# Changing a minibinder against a phage head-tail adaptor

The target is a phage head-tail adaptor.

Target sequence: MTQIFDPGRMTTRLVLEAPVEMPDGQGGAAVTWEAVRSLWARVEPVRVSERQEAGAESATNSHRIWIWFREDVVAGQRFRKGARLFAVKLVRDPDETQRFLVCHCEEAAA

Starting binder sequence: SEEFIYNVLKKLDKLLQEAKKMPDKKKAAKKHLKELKKIRAELIREGFDVLEVFDAPFGPKNPMYQAVEKLQ

Here is the predicted structure of the unmutated complex.
């Protein structure tokens, strides 16, 4: 049986962060980021041909981030690796077996 | 040390897939207890947080995780 992904390749530690909106005392709200947990992941860059096929023009680099299945990762969160930030745009179970998640992420250009 | 954690993650995934083939998850953890102890020892020797590593494929409700947690 062919595996869709090699879980041994999830050797990158990332910190999952969730946004927290807090009143700023001036009638608006500020967003801060709270660490949810560290986890093992594989960061896979999206090829240029795949981005061109989607018809999107972006100032960011797209990545697919593979993790073991979990229910607490959703769009709007981000992964952190040191100074690098990966905004989670879409989360999918690629084969509907609750084994993995593929997180489609955008890393902002410097 | 990336090769070390690669090999550990492969072992844990294999145990996860083997346990999925068994109707009784507690029996699966018992069957593989010797291997779980060995993996735990390797993680301690290399300075890894055992439960943080086991949380990746198993989660805290899985009998494999719980078996290792009892050894802590």

All structures and effects on binding described here are computed, and none has been measured in an experiment.

## 1. L9V

Q: How is L9V predicted to affect binding, relative to the starting sequence?

A: Predicted binding is impaired. In helix 1 of the binder, L9 rests against target M10, T11 and W68. With valine there, no reliable bound arrangement emerges. Valine is still hydrophobic, but it is shorter and less suited to a helix, so it probably fills this largely nonpolar patch less well. The starting sequence remains the parent sequence.

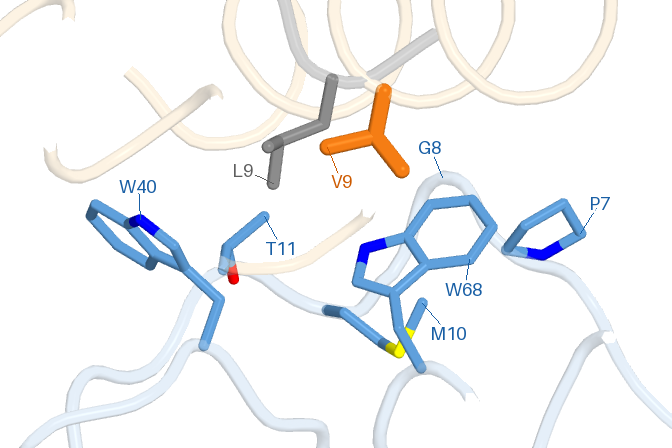
L9V is shown with the old side chain in gray, the new one in orange, and target residues including M10, T11 and W68 in blue. Throughout, dashed lines are the polar contacts of just the one model drawn; the discussion ignores those that don't recur across predictions.

## 2. E52W

Q: Is the E52W design predicted to be a stronger or weaker binder than the parent sequence?

A: Weaker, by prediction. Binder E52, in helix 3, lies against target R13 and forms a salt bridge with it. The tryptophan design cannot be placed on the target with confidence. A large neutral ring cannot reproduce the charge pairing, which may explain the loss. E52 stays.

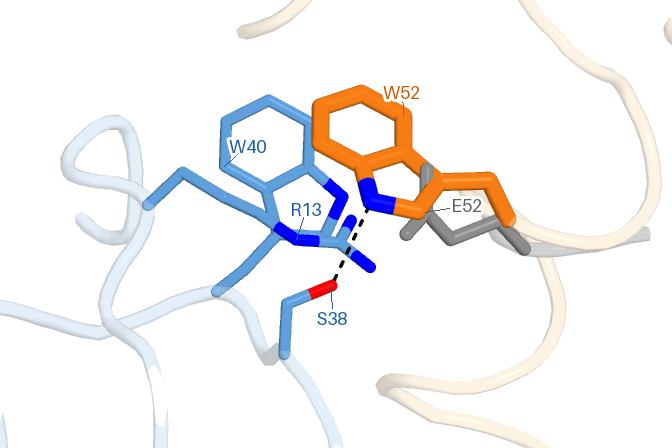
E52W is shown with target R13, S38 and W40.

## 3. D55R

Q: Could D55R weaken the interaction with the target?

A: Yes, it is predicted to weaken it. D55, in the binder's helix 3, makes a salt bridge with target R37. Arginine reverses that charge, and the design has no dependable binding geometry. A reasonable inference is that attraction to R37 turns into repulsion. The change is dropped.

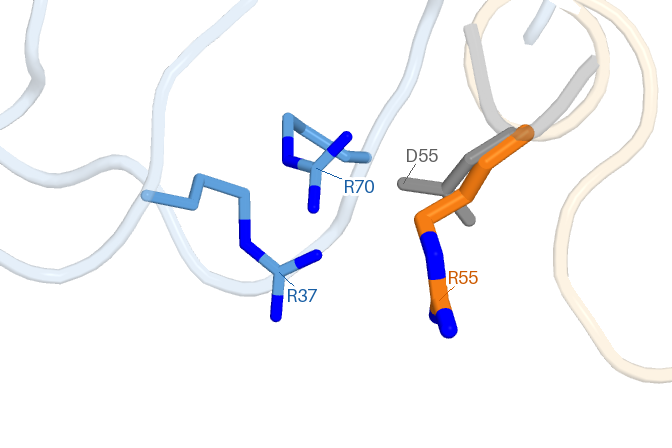
The D55R design is laid onto the pose of the parent sequence, with target R37 and R70 drawn.

## 4. Y6W

Q: Does the Y6W design hold on to the target more tightly?

A: Seemingly not; its predicted grip stays similar. Binder Y6, in helix 1, hydrogen-bonds to target D6 and lies along D6, G8 and R9. Tryptophan keeps G8 and R9 but exchanges D6 for target T11 and W68. Elsewhere, binder L9, D13 and P57 lose touch with target T11, P7 and W68, respectively. The larger ring's gains may simply offset these losses, and Y6 is retained.

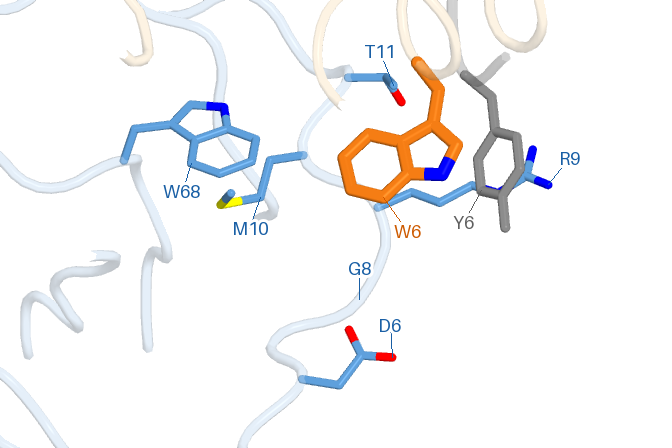
Y6W is shown among target residues including D6, G8, R9, T11 and W68.

## 5. I5L

Q: Is I5L likely to strengthen binding?

A: Yes, stronger binding is predicted. Position 5 in the binder's helix 1 sits against target T11 and W40 with either side chain, so the contacts alone do not explain the gain. Leucine branches farther from the backbone than isoleucine and generally favors helices, which may let it fit the same surface more easily. I5L becomes part of the parent sequence.

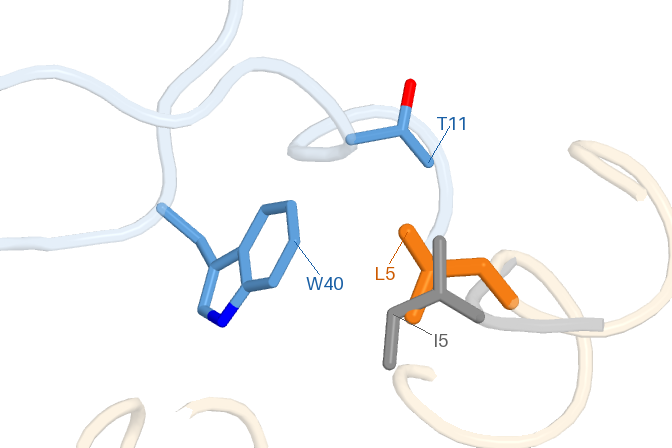
I5L is shown with target T11 and W40.

## 6. K10E

Q: Would K10E make the binder engage the target any differently from the parent sequence?

A: Yes, it is expected to bind more weakly. Binder K10, in helix 1, forms a salt bridge with target D6 and touches G8. Glutamate meets target P7 and hydrogen-bonds to the G8 backbone, but it brings a negative charge close to D6. Binder E2 also loses its hydrogen bond and packing with target T11, and binder L5 comes away from target W40. Repulsion and these losses probably outweigh the new contacts, so K10 stays.

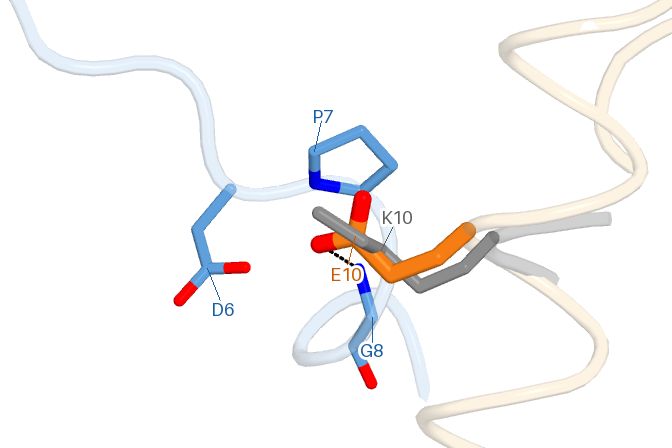
K10E is shown with target D6, P7 and G8.

## 7. F48Y

Q: What is the predicted binding outcome of F48Y?

A: Modeled binding is about unchanged. Binder F48 lies in a loop, and at this stage neither phenylalanine nor tyrosine makes a lasting contact with the target. Tyrosine preserves the aromatic ring, and its added hydroxyl apparently finds no partner across the interface. The parent sequence keeps F48.

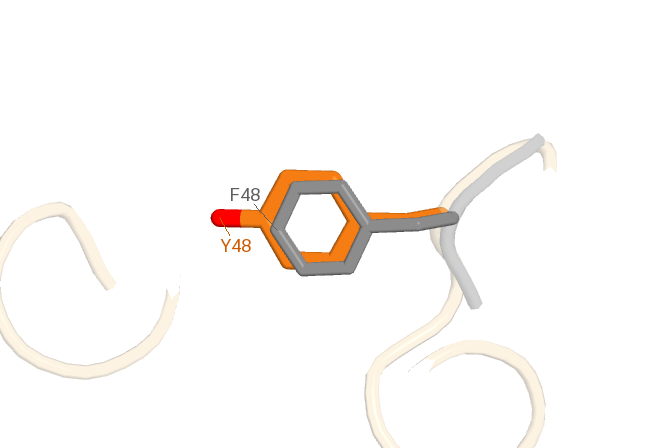
F48Y is shown with no target residue near enough to be drawn.

## 8. A56S

Q: Should the A56S design bind more strongly or more weakly than the parent sequence?

A: More strongly, according to the prediction. A56, in the binder's helix 3, nestles against target W40 and W68. Serine stays against both and adds a hydrogen bond to the W40 backbone. Binder V53 also comes into contact with W40, while a backbone hydrogen bond from binder E52 to W40 disappears. Serine probably suits this spot because it offers a hydroxyl with very little extra bulk. A56S is carried forward alongside I5L.

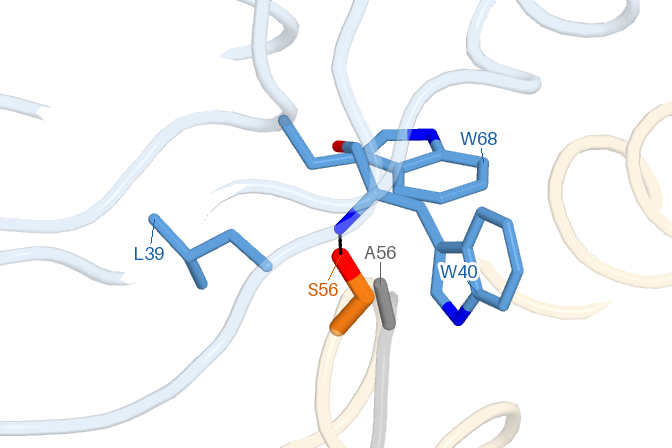
A56S is shown with target L39, W40 and W68.

## 9. Q17R

Q: Could Q17R weaken the interaction with the target?

A: Yes, and the predicted loss is large. Binder Q17, in helix 1, leans on target R99. Arginine keeps that contact but places its own positive charge beside that of R99. Repulsion is a plausible cost in this particular parent sequence, although the contacts do not show why it should be so large. Q17 is kept.

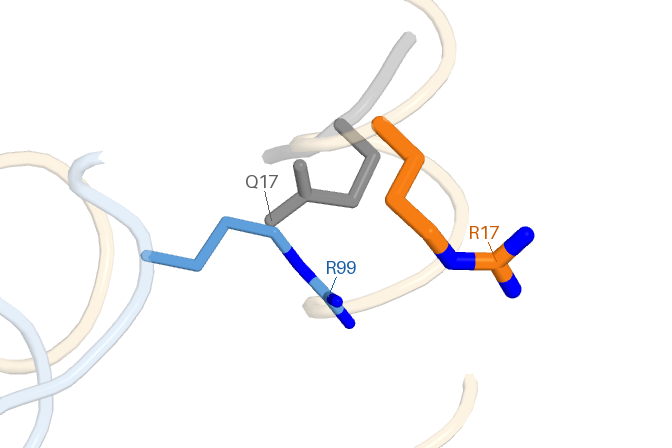
Q17R is shown with target R99.

## 10. E52L

Q: Does the E52L design grip the target more tightly?

A: Seemingly not; its predicted grip loosens greatly. Leucine removes the charge that binder E52 pairs with target R13, and the design finds no convincing position on the target. Leucine is much smaller than the tryptophan tried earlier and is comfortable in a helix, so the missing salt bridge is a likelier shared explanation than bulk. The change is not kept.

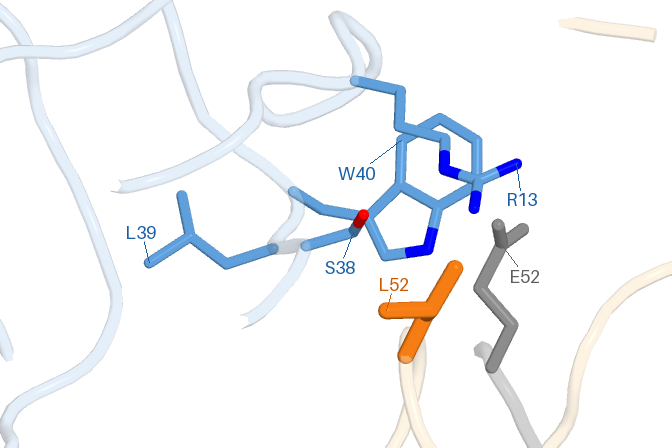
E52L is shown with target R13, S38, L39 and W40.

## 11. S56T

Q: Is S56T likely to strengthen binding?

A: No, it is predicted to weaken binding sharply. Binder S56 fits against target W40 and W68 while hydrogen-bonding to the W40 backbone. Threonine also has a hydroxyl, yet the modeled complex becomes too uncertain to interpret. Its extra methyl group, branching close to the backbone, may crowd the site or strain helix 3. S56 stays.

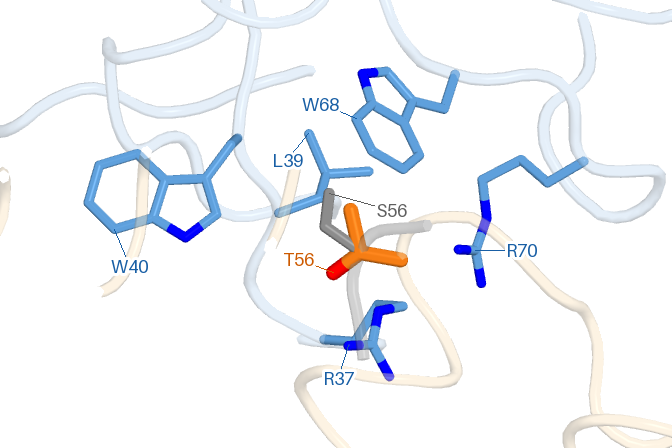
S56T is shown among target residues including L39, W40 and W68.

## 12. S56L

Q: Would the S56L design bind any differently from the parent sequence?

A: Yes, it is expected to bind far more weakly. Leucine still touches target W40, but it gives up serine's hydrogen bond to the W40 backbone and its contact with target W68. Binder V53 also parts from W40. A hydrophobic side chain might seem a natural partner for tryptophans, but this one probably takes up too much room. The parent sequence is unchanged.

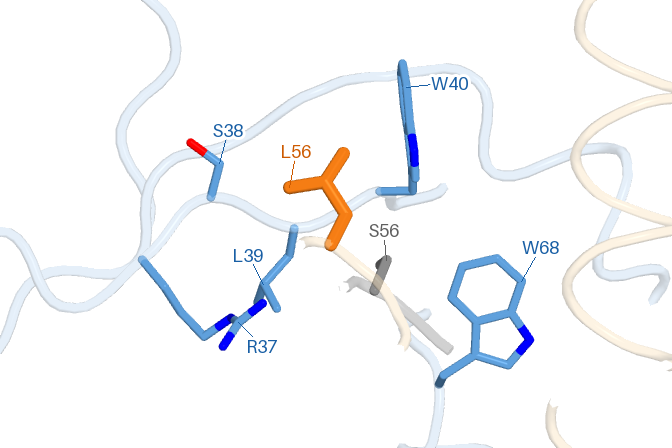
S56L is shown with target R37, S38, L39, W40 and W68.

## 13. F48I

Q: How does predicted binding respond to F48I?

A: Predicted binding is severely impaired. In the current parent sequence, the binder's loop residue F48 only grazes target W40, and isoleucine makes no persistent target contact. So small a difference does not explain the outcome. Since tyrosine is tolerated in an earlier parent sequence, an aromatic ring may help shape the loop or support the binder's fold. F48 is retained.

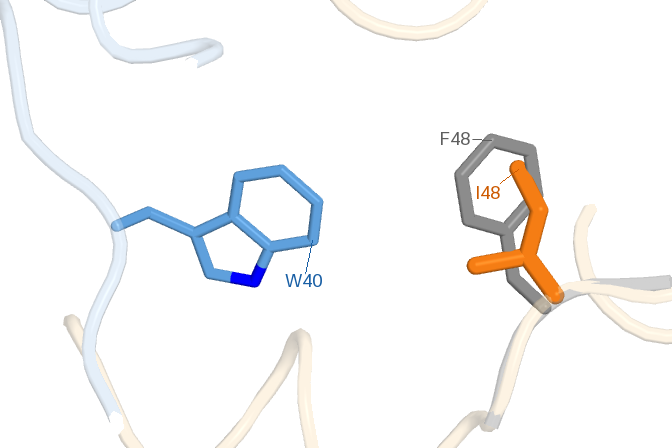
F48I is shown with target W40.

## 14. S56F

Q: Is the S56F design expected to be a stronger or weaker binder than the parent sequence?

A: Much weaker, by prediction. Phenylalanine cannot make serine's hydrogen bond to the backbone of target W40, and no trustworthy bound structure results. Together with the threonine and leucine designs, this suggests that the space beside target W40 and W68 admits only a small side chain at binder position 56. Serine remains.

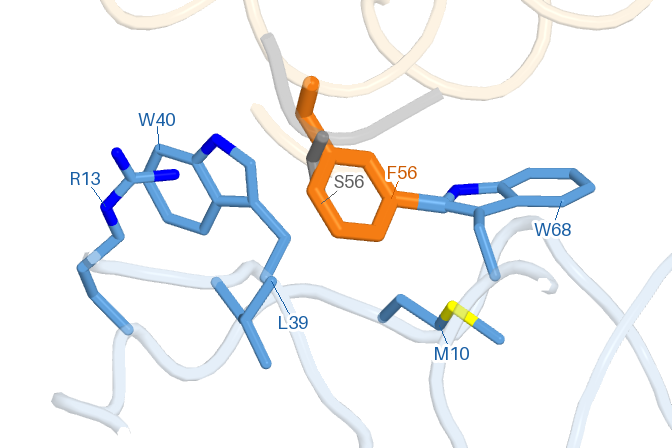
S56F is shown with target M10, R13, L39, W40 and W68.

## 15. E52Q

Q: Could E52Q weaken the binder's interaction with the target?

A: Yes, it is predicted to weaken it greatly. Glutamine is close to glutamate in size and shape and can still form hydrogen bonds, but it cannot make a salt bridge with target R13. As with tryptophan and leucine, the binder's placement becomes uncertain. This is the clearest sign that the negative charge is what matters at binder position 52, and E52 stays.

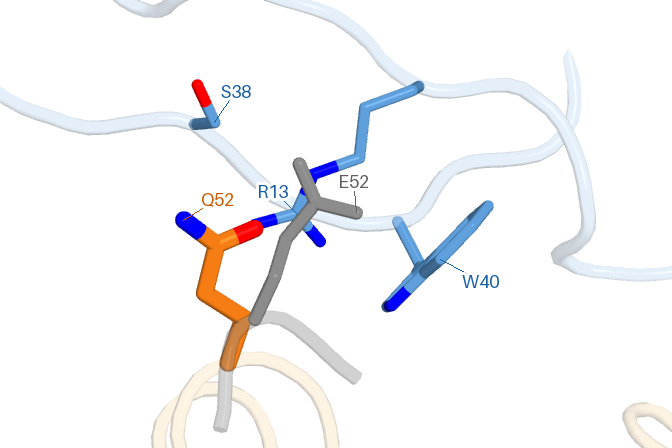
E52Q is shown with target R13, S38 and W40.

## 16. P57V

Q: Does the P57V design hold the target more tightly?

A: Seemingly yes; its predicted grip is far tighter. At position 57 in the binder's helix 3, both proline and valine sit against target W68. Nearby, binder D55 gains a salt bridge with target R70. Meanwhile, binder L9 loses its packing against target T11, and binder D13 and S56 lose theirs against W68. Proline restricts the backbone and lacks an amide hydrogen, so replacing it may let helix 3 settle in a way that brings D55 to R70. P57V joins I5L and A56S in the parent sequence.

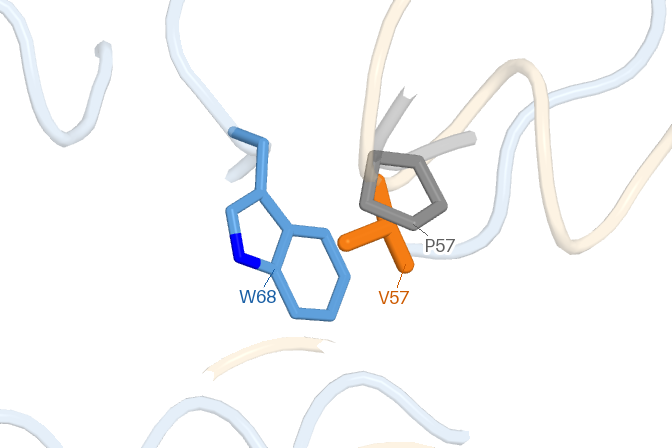
P57V is shown with target W68.

## 17. Q17R

Q: With V57 now in the parent sequence, is Q17R likely to strengthen binding?

A: No, it is predicted to be about neutral. As in design 9, both glutamine and arginine lie against target R99, and arginine brings like charges together. The local contacts therefore do not explain why the earlier large penalty is absent. The parent sequences differ only by P57V, so the interface with valine may be better able to absorb an unfavorable pairing. Q17 is kept.

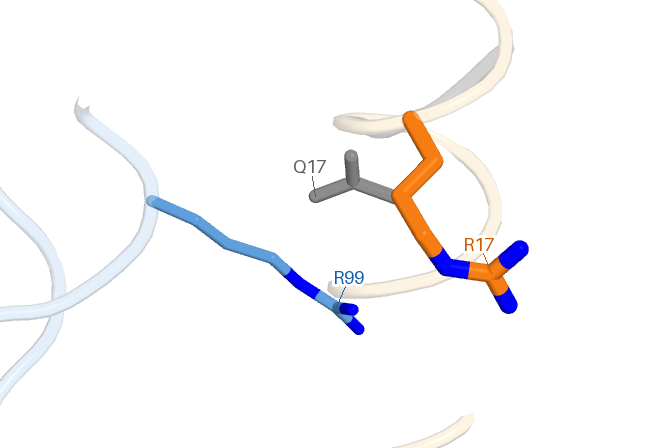
Q17R is again shown with target R99.

## 18. I44E

Q: Would I44E leave the design binding any differently from the parent sequence?

A: No, predicted binding is essentially the same. Position 44 lies in the binder's helix 2, and neither isoleucine nor glutamate has a consistent contact with the target. That probably explains why exchanging a hydrophobic side chain for a charged one matters so little here. The change is not carried forward.

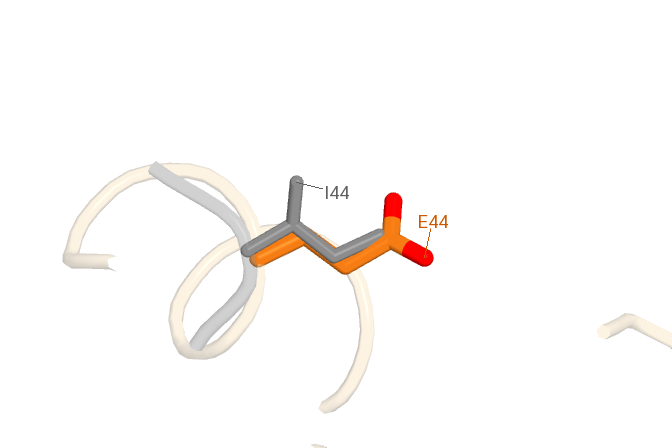
I44E is shown with no target residue close enough to appear.

## What the predictions favor

The best design carries I5L+A56S+P57V. It is predicted to bind far better than the starting sequence, and its interface is modeled with confidence.

Final binder sequence: SEEFLYNVLKKLDKLLQEAKKMPDKKKAAKKHLKELKKIRAELIREGFDVLEVFDSVFGPKNPMYQAVEKLQ

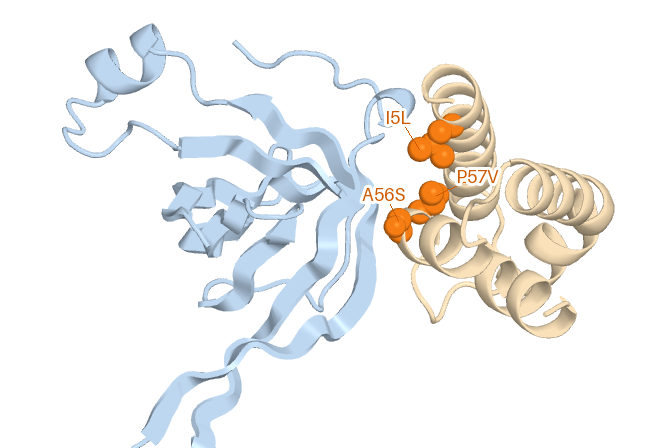
The whole final complex is shown with the target in pale blue, the binder in pale orange, and the side chains changed by I5L+A56S+P57V as orange spheres.

The predictions favor a binder that uses helices 1 and 3 to cover the target's W40 and W68. In helix 1, leucine is preferred at position 5, against target T11 and W40, and at position 9, against target G8, M10 and W68. Binder position 6 accepts tyrosine or tryptophan. In helix 3, V53 meets target W40, and valine is strongly preferred to proline at position 57, against target W68. Binder position 56 does best with serine, which is small and hydrogen-bonds to the W40 backbone.

Around this center, the predictions favor complementary charges. Binder E52 pairs with target R13, binder D55 with target R37 and R70, and binder K10 with target D6. Binder D13 also pairs with target R99, and binder E2 and K20 hydrogen-bond to target T11 and the Q98 backbone, respectively, though no design varies these last three positions.

The predictions argue against neutral side chains at binder position 52, reversed charges at 10 or 55, a shorter side chain at 9, and anything bulkier than serine at 56. Loop position 48 seems best left aromatic, and its phenylalanine rests on target W40 in the final complex. Arginine at binder position 17, beside target R99, brings no predicted benefit and can be costly, depending on the rest of the sequence.